A binder at this site has to fit a mixed surface, where a β-strand offers backbone hydrogen bonds and the neighbouring helices set greasy side chains among charged ones. The target is a plasmid stabilization system protein from Haliscomenobacter, or possibly one domain of it, and the binder is a nanobody. All structures and binding outcomes here are computer predictions, not measurements.

Target: MANSYQIVVTPRAEQKLEDIVFYVKENASEETAEKVRKGILETIKSLAKMPTAHPLVPEISTEQVVFRRIMKWSYRIIYTIKENELTVVVVEINHEKEDLEKLKGVIL

Starting nanobody, numbered sequentially: QVQLQESGGGLVQAGGSLRLSCAASGGTFGFLGMAWFRQAPGKAREFAAGIGWNGGGTDYEDSVKGRFTISRDNAKNTMYLQMNSLKPEDTAVYYCAAPDINFLRGAYREESMDYWGKGTQVTVSS

Modelled complex:
Amino acid sequence: MANSYQIVVTPRAEQKLEDIVFYVKENASEETAEKVRKGILETIKSLAKMPTAHPLVPEISTEQVVFRRIMKWSYRIIYTIKENELTVVVVEINHEKEDLEKLKGVIL
Amino acid sequence: QVQLQESGGGLVQAGGSLRLSCAASGGTFGFLGMAWFRQAPGKAREFAAGIGWNGGGTDYEDSVKGRFTISRDNAKNTMYLQMNSLKPEDTAVYYCAAPDINFLRGAYREESMDYWGKGTQVTVSS
Repeated sequence: MANSYQIVVTPRAEQKLEDIVFYVKENASEETAEKVRKGILETIKSLAKMPTAHPLVPEISTEQVVFRRIMKWSYRIIYTIKENELTVVVVEINHEKEDLEKLKGVIL
Repeated sequence: QVQLQESGGGLVQAGGSLRLSCAASGGTFGFLGMAWFRQAPGKAREFAAGIGWNGGGTDYEDSVKGRFTISRDNAKNTMYLQMNSLKPEDTAVYYCAAPDINFLRGAYREESMDYWGKGTQVTVSS
């Protein structure tokens, strides 16, 4: 039935999370920044179950690697699934208004 | 929910060896990255050794490198810490820990650990 997947966050995606948290801390508050961090991390943890249930991101997918995304508020969490390893790899976290085309060749 | 239980602590003479075990049970437990932390009397808890998920690498705090060896037995859901050439400064409560999320760059941060054991005391006499 449903498998439980391991979750891995790449160095790029980790940096993007820290950049978001820093921006929110500087432009709102430390309390709001921590809420944002917690919400994004909880959303990432949810991918341990049924990671195929979320939309494809065809703009950046290739024949070799299929990307999907899950949203938390205005933030996109972009990931791929290594089915043979039961592993979700989170490769990008960004704002929904950021241009997906600029990610081609960057999140490999 | 995941539960972690340490064992193997005790009193040992300086220069001696000790092997700690951390058994994992409960919940939806995959092969998570796992780590040992230690807390010496009056000090903050610090990273000692970590082992990555499913063939991932090992990492060690500088002061234990070459003396401690982390390993795991996935069939038993158990992580081990072999501690050789023990020194009095290795005296601490040793905790095993595991995260829900494995950060490849920032691995083994205390604040990233979601599950903790109760700890096992290691005392190294001079």

Each trial edits the template, the best nanobody so far, which is replaced only when a variant beats it. At the start, the binder's CDR3 loop pairs with the target's strand through Asn102 and Leu104, while its Ile101 and Phe103 pack between strand and helices.

## Trial 1

Problem: Tighter or looser binding after F31Y, D100R and F103K?

Solution: Far looser, by prediction, with no reliable pose. Binder Phe31 only grazes target Gln6, so the CDR3 edits are likelier culprits. Arg100 brings positive charge toward target Lys45, and Lys103 replaces a ring packed against target Val9 and Glu14.

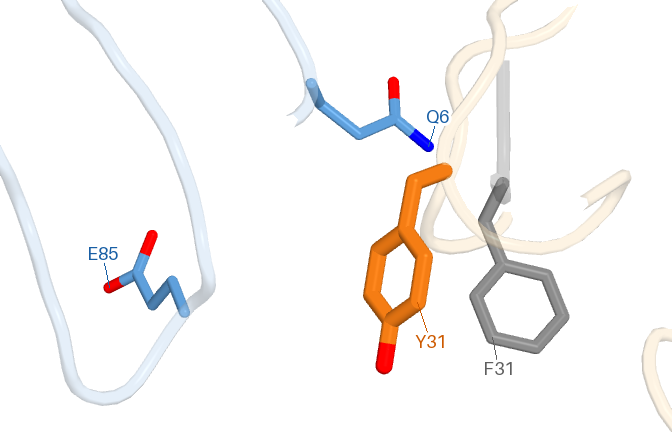
F31Y overlaid near target Gln6 and Glu85, with the old side chain gray, the new one orange and target residues blue. Each close-up shows one of several predicted models, with close polar atoms joined by dashes; the text counts only contacts that most of the models share.

## Trial 2

Problem: Good or bad for binding: I101N, F103V and D114I?

Solution: Very bad in the model, which finds no convincing pose. Polar Asn101 probably suits the patch of target Val9, Leu41 and Ile44 poorly. Val103 is much smaller than phenylalanine, and Ile114 cannot keep aspartate's salt bridge to target Lys45.

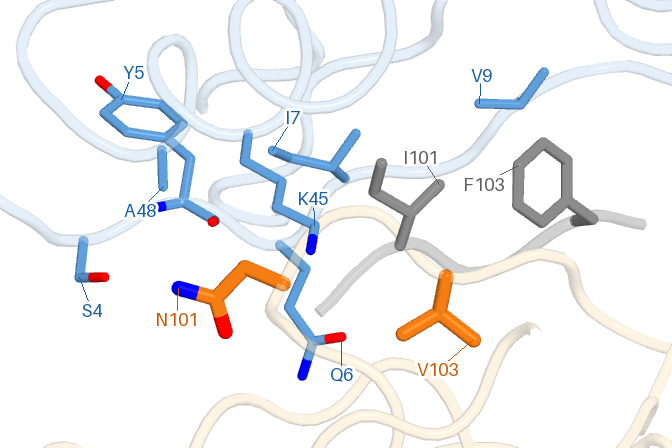
I101N and F103V overlaid near target Ile7, Val9 and Lys45.

## Trial 3

Problem: True or false: D100N and F103Y would cost the binder some binding.

Solution: True; the predicted loss is large and the pose uncertain. Asn100 removes a negative charge beside target Lys45, and Tyr103 adds a hydroxyl to the ring lying against target Val9. Either could be responsible.

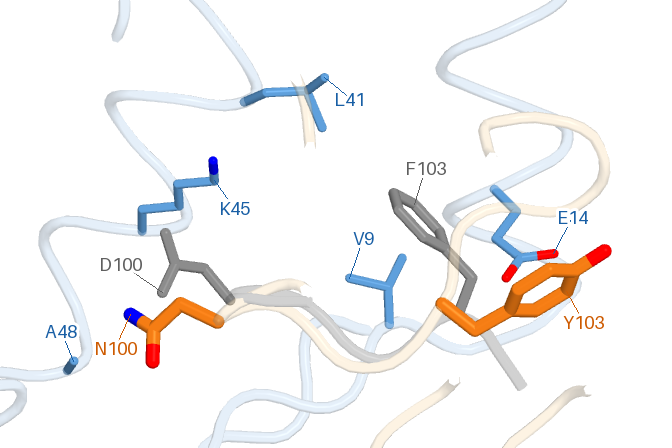
F103Y and D100N near target Val9, Glu14 and Lys45.

## Trial 4

Problem: Tighter or looser after L104K and D114E?

Solution: Looser, the model says, with no dependable pose. Lys104 puts charge where leucine covers target Val8 and Pro11. Glu114 stays acidic, but its extra length may disturb the salt bridge to target Lys45.

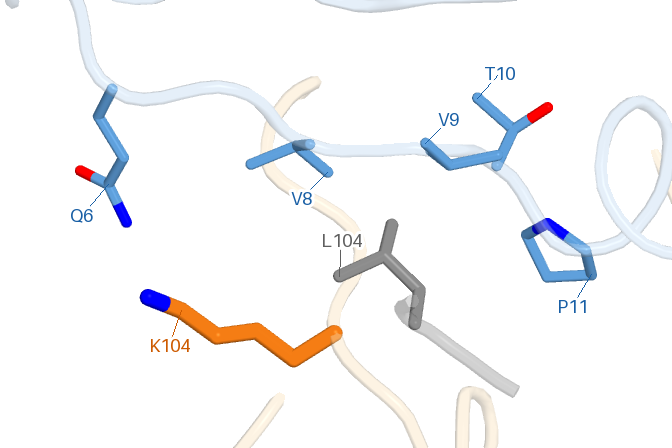
L104K near target Val8 and Pro11.

## Trial 5

Problem: Good or bad for binding: W53Y and S112D?

Solution: Very good, as predicted. In CDR2, Trp53 rests on target Glu85, whereas the smaller Tyr53 packs against target Val8. In CDR3, Ser112 has no lasting contact, but Asp112 forms a salt bridge with target Arg37. Both plausibly help, and both enter the template.

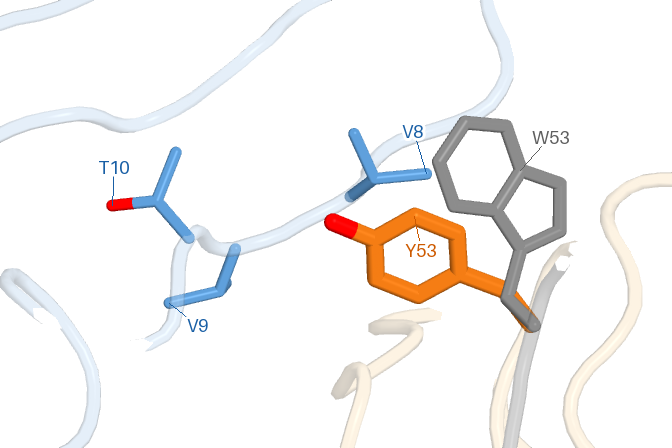
W53Y overlaid near target Val8, Val9 and Thr10.

## Trial 6

Problem: True or false: T28S and R109T would weaken binding.

Solution: True, and the modelled loss is large. Binder position 28, in CDR1, makes little contact either way. Binder Arg109 packs against target Arg37 despite their like charges, and the short Thr109 hardly reaches it. That packing may outweigh the repulsion.

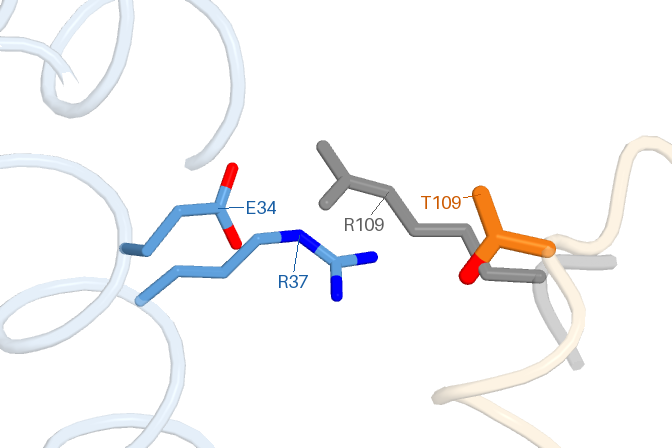
R109T near target Glu34 and Arg37.

## Trial 7

Problem: Tighter or looser after N102M and R109S?

Solution: Much looser, by prediction. Met102 keeps the backbone pairing with target Ile7 and Val9, but loses asparagine's side-chain hydrogen bond to the Ile7 backbone and its packing on target Val8. Ser109 also lets go of target Arg37, so the blame cannot be divided.

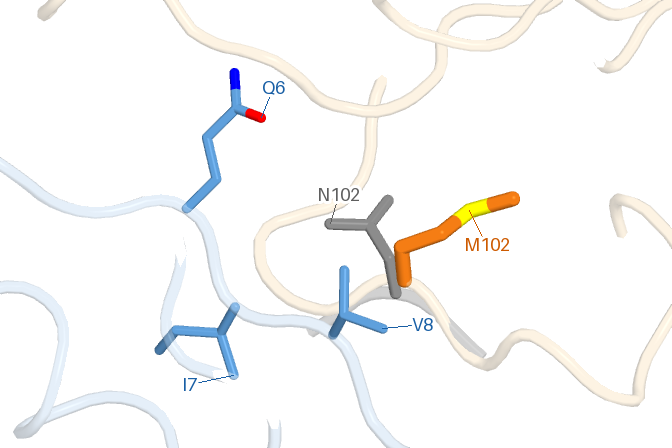
N102M near target Gln6, Ile7 and Val8.

## Trial 8

Problem: Good or bad for binding: D100M and I101V?

Solution: Very good, in the model. Met100 packs against target Lys45 as aspartate does, perhaps better matching the lysine's hydrocarbon stem. Val101 keeps target Ile44 and Lys45 but gives up Ile7, Val9 and Leu41.

Meanwhile, binder Thr28 gains a backbone hydrogen bond to target Gln6, and binder Phe31 settles against target Val8 and Glu85. The pair may let the whole nanobody seat better. Both edits join the template.

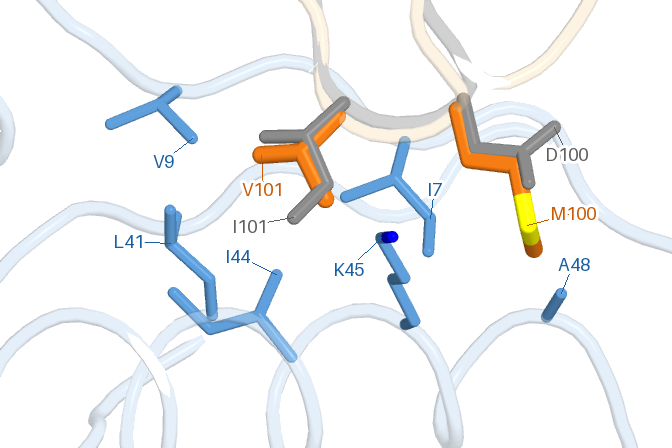
I101V and D100M near target Leu41, Ile44 and Lys45.

## Trial 9

Problem: True or false: G27T and R109S would give up some binding.

Solution: True; predicted binding falls. Thr27 hydrogen-bonds to target Gln6, which glycine only brushes. However, Ser109 forfeits arginine's packing on target Arg37 and the salt bridge it now makes with target Glu34, probably the greater effect.

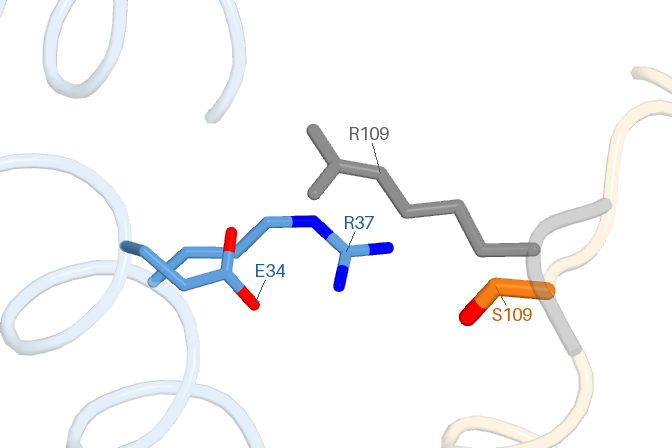
R109S near target Glu34 and Arg37.

## Trial 10

Problem: Tighter or looser after V101A and D112N?

Solution: Far looser, as computed. Ala101 only skims target Ile44 and Lys45, where valine packs. Asn112 has aspartate's shape without its charge, and the salt bridge to target Arg37 disappears. Both losses probably matter.

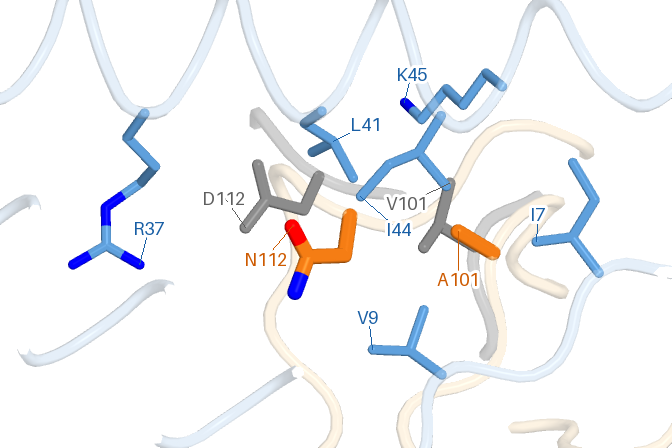
V101A and D112N near target Arg37, Ile44 and Lys45.

## Trial 11

Problem: Good or bad for binding: T28S and F31W?

Solution: Neither; the prediction hardly moves and the template stands. Ser28 keeps the hydrogen bond to target Gln6, which needs only the binder's backbone. Trp31 stays on target Val8 and trades packing on Gln6, Glu85 and Thr87 for a hydrogen bond to Glu85. That T28S is tolerated here points to R109T as the trouble in trial 6.

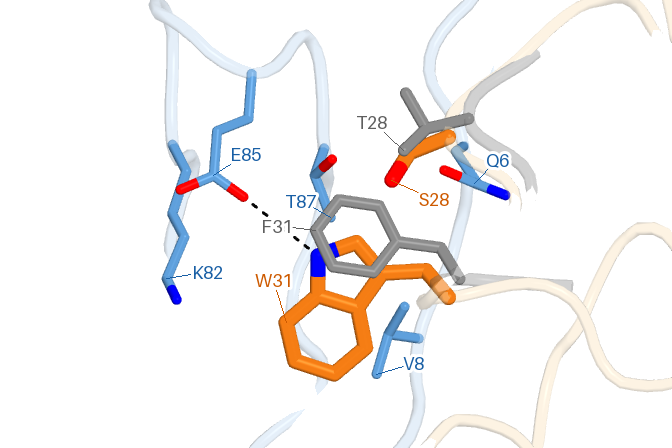
F31W and T28S near target Gln6, Val8 and Glu85.

## Trial 12

Problem: True or false: M100L, F103L and L104P would cost some binding.

Solution: True, according to the model. Leu100 adds target Ala48 to its Lys45 contact, and Pro104 adds target Glu14 to Pro11. But Leu103 holds only target Val9, where phenylalanine also reaches Glu14 and Leu41, making the lost ring a leading suspect.

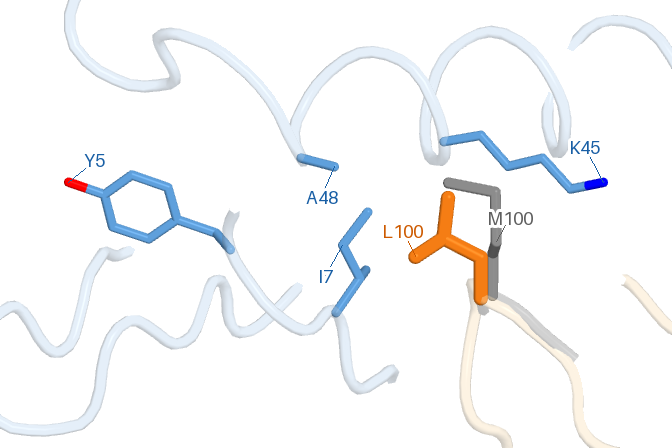
M100L near target Lys45 and Ala48.

## Trial 13

Problem: Tighter or looser after Y53D and M100L?

Solution: Looser, by prediction. Binder Tyr53 packs on target Val8 and now hydrogen-bonds to the Val9 backbone; short, charged Asp53 does neither. Binder Thr28 and Phe31 also lose strand contacts. Leu100 again reaches target Ala48, but appears in two weaker variants and so cannot be cleared.

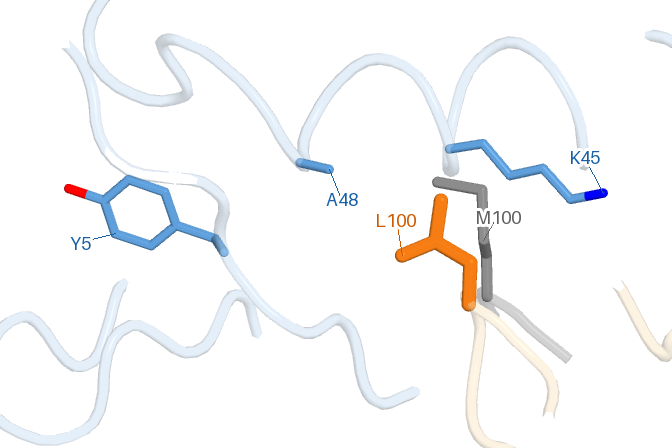
M100L near target Tyr5, Lys45 and Ala48.

## Trial 14

Problem: Good or bad for binding: Y53F and F103P?

Solution: Very bad, as modelled. Phe53 still covers target Val8 but has no hydroxyl for the Val9 backbone. Pro103 abandons target Val9 and Leu41 and scarcely meets Glu14. Binder Arg105 also slips off target Glu14 and Gln15, suggesting a distorted loop.

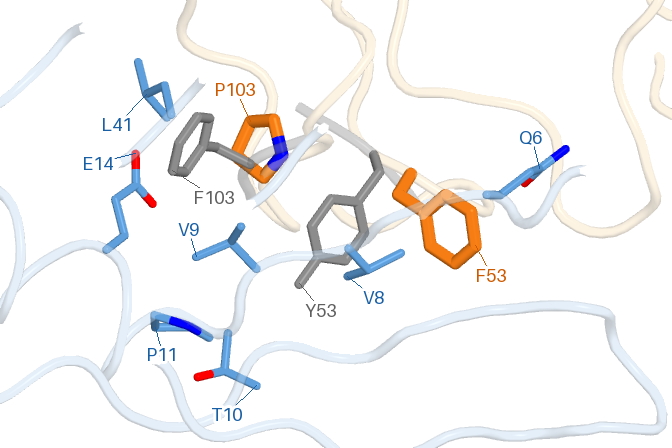
Y53F and F103P near target Val8, Val9, Glu14 and Leu41.

## Trial 15

Problem: True or false: Y53G, V101A and F103Y would weaken binding.

Solution: True; predicted binding drops sharply and no trustworthy pose emerges. Gly53 removes the ring from target Val8, Ala101 offers less to target Ile44, and Tyr103 probably brings a hydroxyl into greasy surroundings near target Leu41.

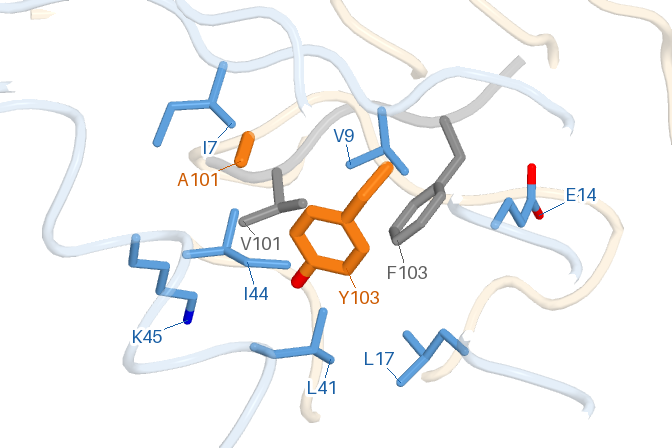
F103Y and V101A overlaid near target Val9, Leu41 and Ile44.

## Trial 16

Problem: Tighter or looser after T28D, F31Q and L104P?

Solution: Tighter, the model says. Asp28 preserves the backbone bond to target Gln6. Gln31 gives up phenylalanine's packing on target Gln6 and Glu85, keeps Val8 and Thr87, and adds a hydrogen bond to Thr87.

Pro104 touches target Glu14 as well as Pro11 and may stiffen the loop, while binder Phe103 now reaches target Leu17. No single edit can claim the gain, and all three pass into the template.

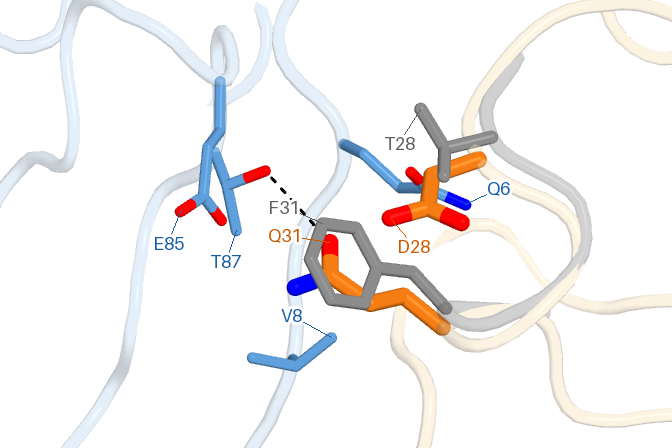
F31Q and T28D near target Gln6, Val8 and Thr87.

## Trial 17

Problem: Good or bad for binding: F103L and D112T?

Solution: Very bad, by prediction. Leu103 retains target Val9 but loses Glu14, Leu17 and Leu41, apparently too small for the pocket. Neutral Thr112 drops the salt bridge to target Arg37, and binder Glu111 loses its own bridge to that arginine.

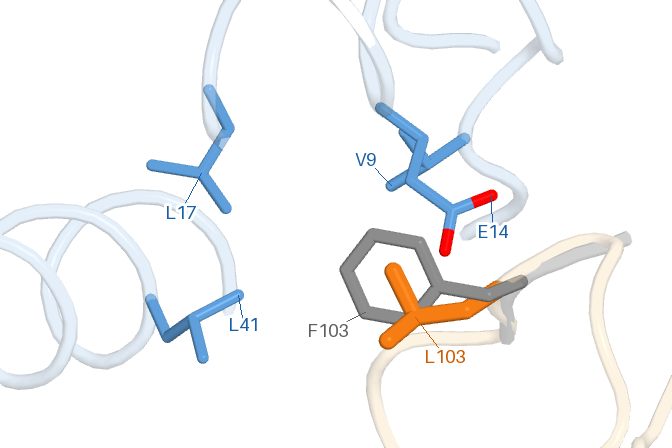
F103L near target Val9, Glu14, Leu17 and Leu41.

## Trial 18

Problem: True or false: Q31I, V101E and R109Y would cost some binding.

Solution: True; the computed loss is large, with no settled pose. Ile31 cannot hydrogen-bond to target Thr87 through its side chain, and Tyr109 cannot form a salt bridge with target Glu34. Glu101 likely pays for placing charge against target Ile44, even with Lys45 nearby.

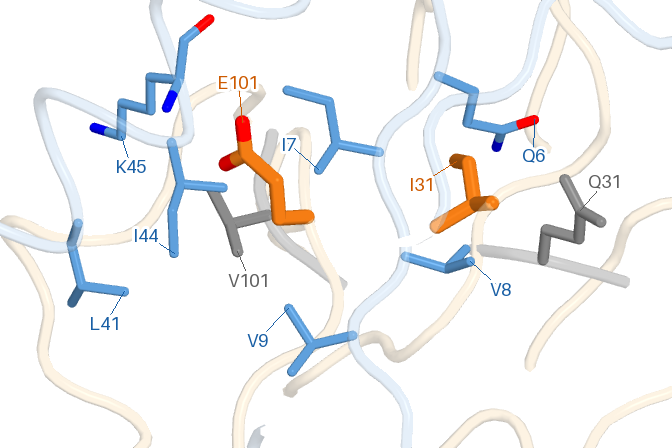
V101E and Q31I overlaid near target Val8, Ile44 and Lys45.

## Trial 19

Problem: Tighter or looser after V101G and E111Y?

Solution: Looser, as predicted. Gly101 loses valine's packing on target Ile44 and Lys45. Tyr111 gives up a salt bridge to target Arg37 but escapes repulsion from Glu34, hydrogen-bonds to both, and packs along Arg37, Lys38 and Leu41. Those contacts may partly offset the missing valine, though the tyrosine is never tested alone.

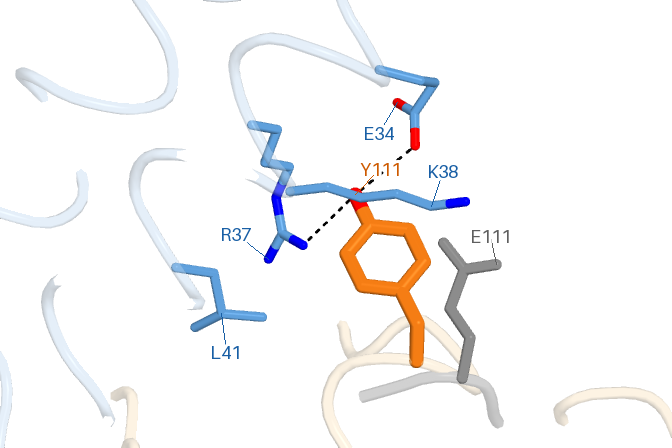
E111Y near target Glu34, Arg37, Lys38 and Leu41.

## What the target wants

The best design is the template from trial 16, carrying T28D, F31Q, W53Y, D100M, I101V, L104P and S112D. It is predicted to bind far better than the starting nanobody, with a confidently modelled interface.

Final nanobody: QVQLQESGGGLVQAGGSLRLSCAASGGDFGQLGMAWFRQAPGKAREFAAGIGYNGGGTDYEDSVKGRFTISRDNAKNTMYLQMNSLKPEDTAVYYCAAPMVNFPRGAYREEDMDYWGKGTQVTVSS

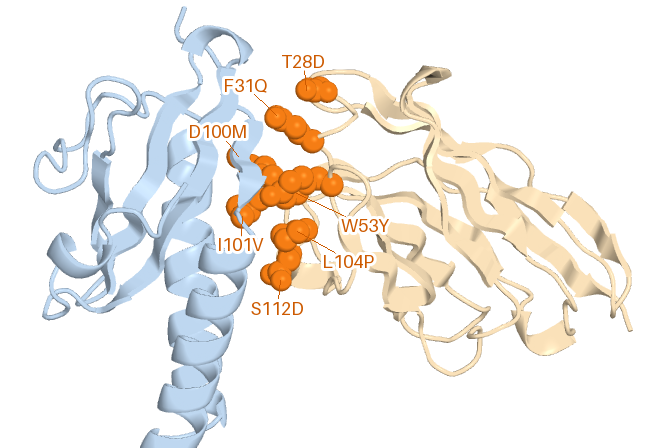
The final complex, with the target pale blue, the binder pale orange and side chains that differ from the start as orange spheres.

Because edits come in groups, preferences at single positions are inferences. Along the target's strand, the predictions favor binder Asn102 pairing with Ile7 and Val9, and binder Tyr53 covering Val8 while hydrogen-bonding to the Val9 backbone. Binder Gln31 suits target Thr87, and position 28, which binds through its backbone, accepts several small side chains.

Against the helices, they favor nonpolar binder residues: Met100 along target Lys45, Val101 on Ile44, Pro104 on Pro11, and Phe103 among Val9, Glu14, Leu17 and Leu41. Around this core they favor complementary charges, with binder Arg105 facing target Glu18, Arg109 facing Glu34, Glu111 and Asp112 facing Arg37, and Asp114 facing Lys45.

The changes to avoid, judging by the variants predicted to bind less well, are replacing binder Phe103 even with tyrosine or leucine, making position 101 polar or smaller than valine, stripping the hydroxyl or ring from Tyr53, and removing the charge of Arg109 or Asp112.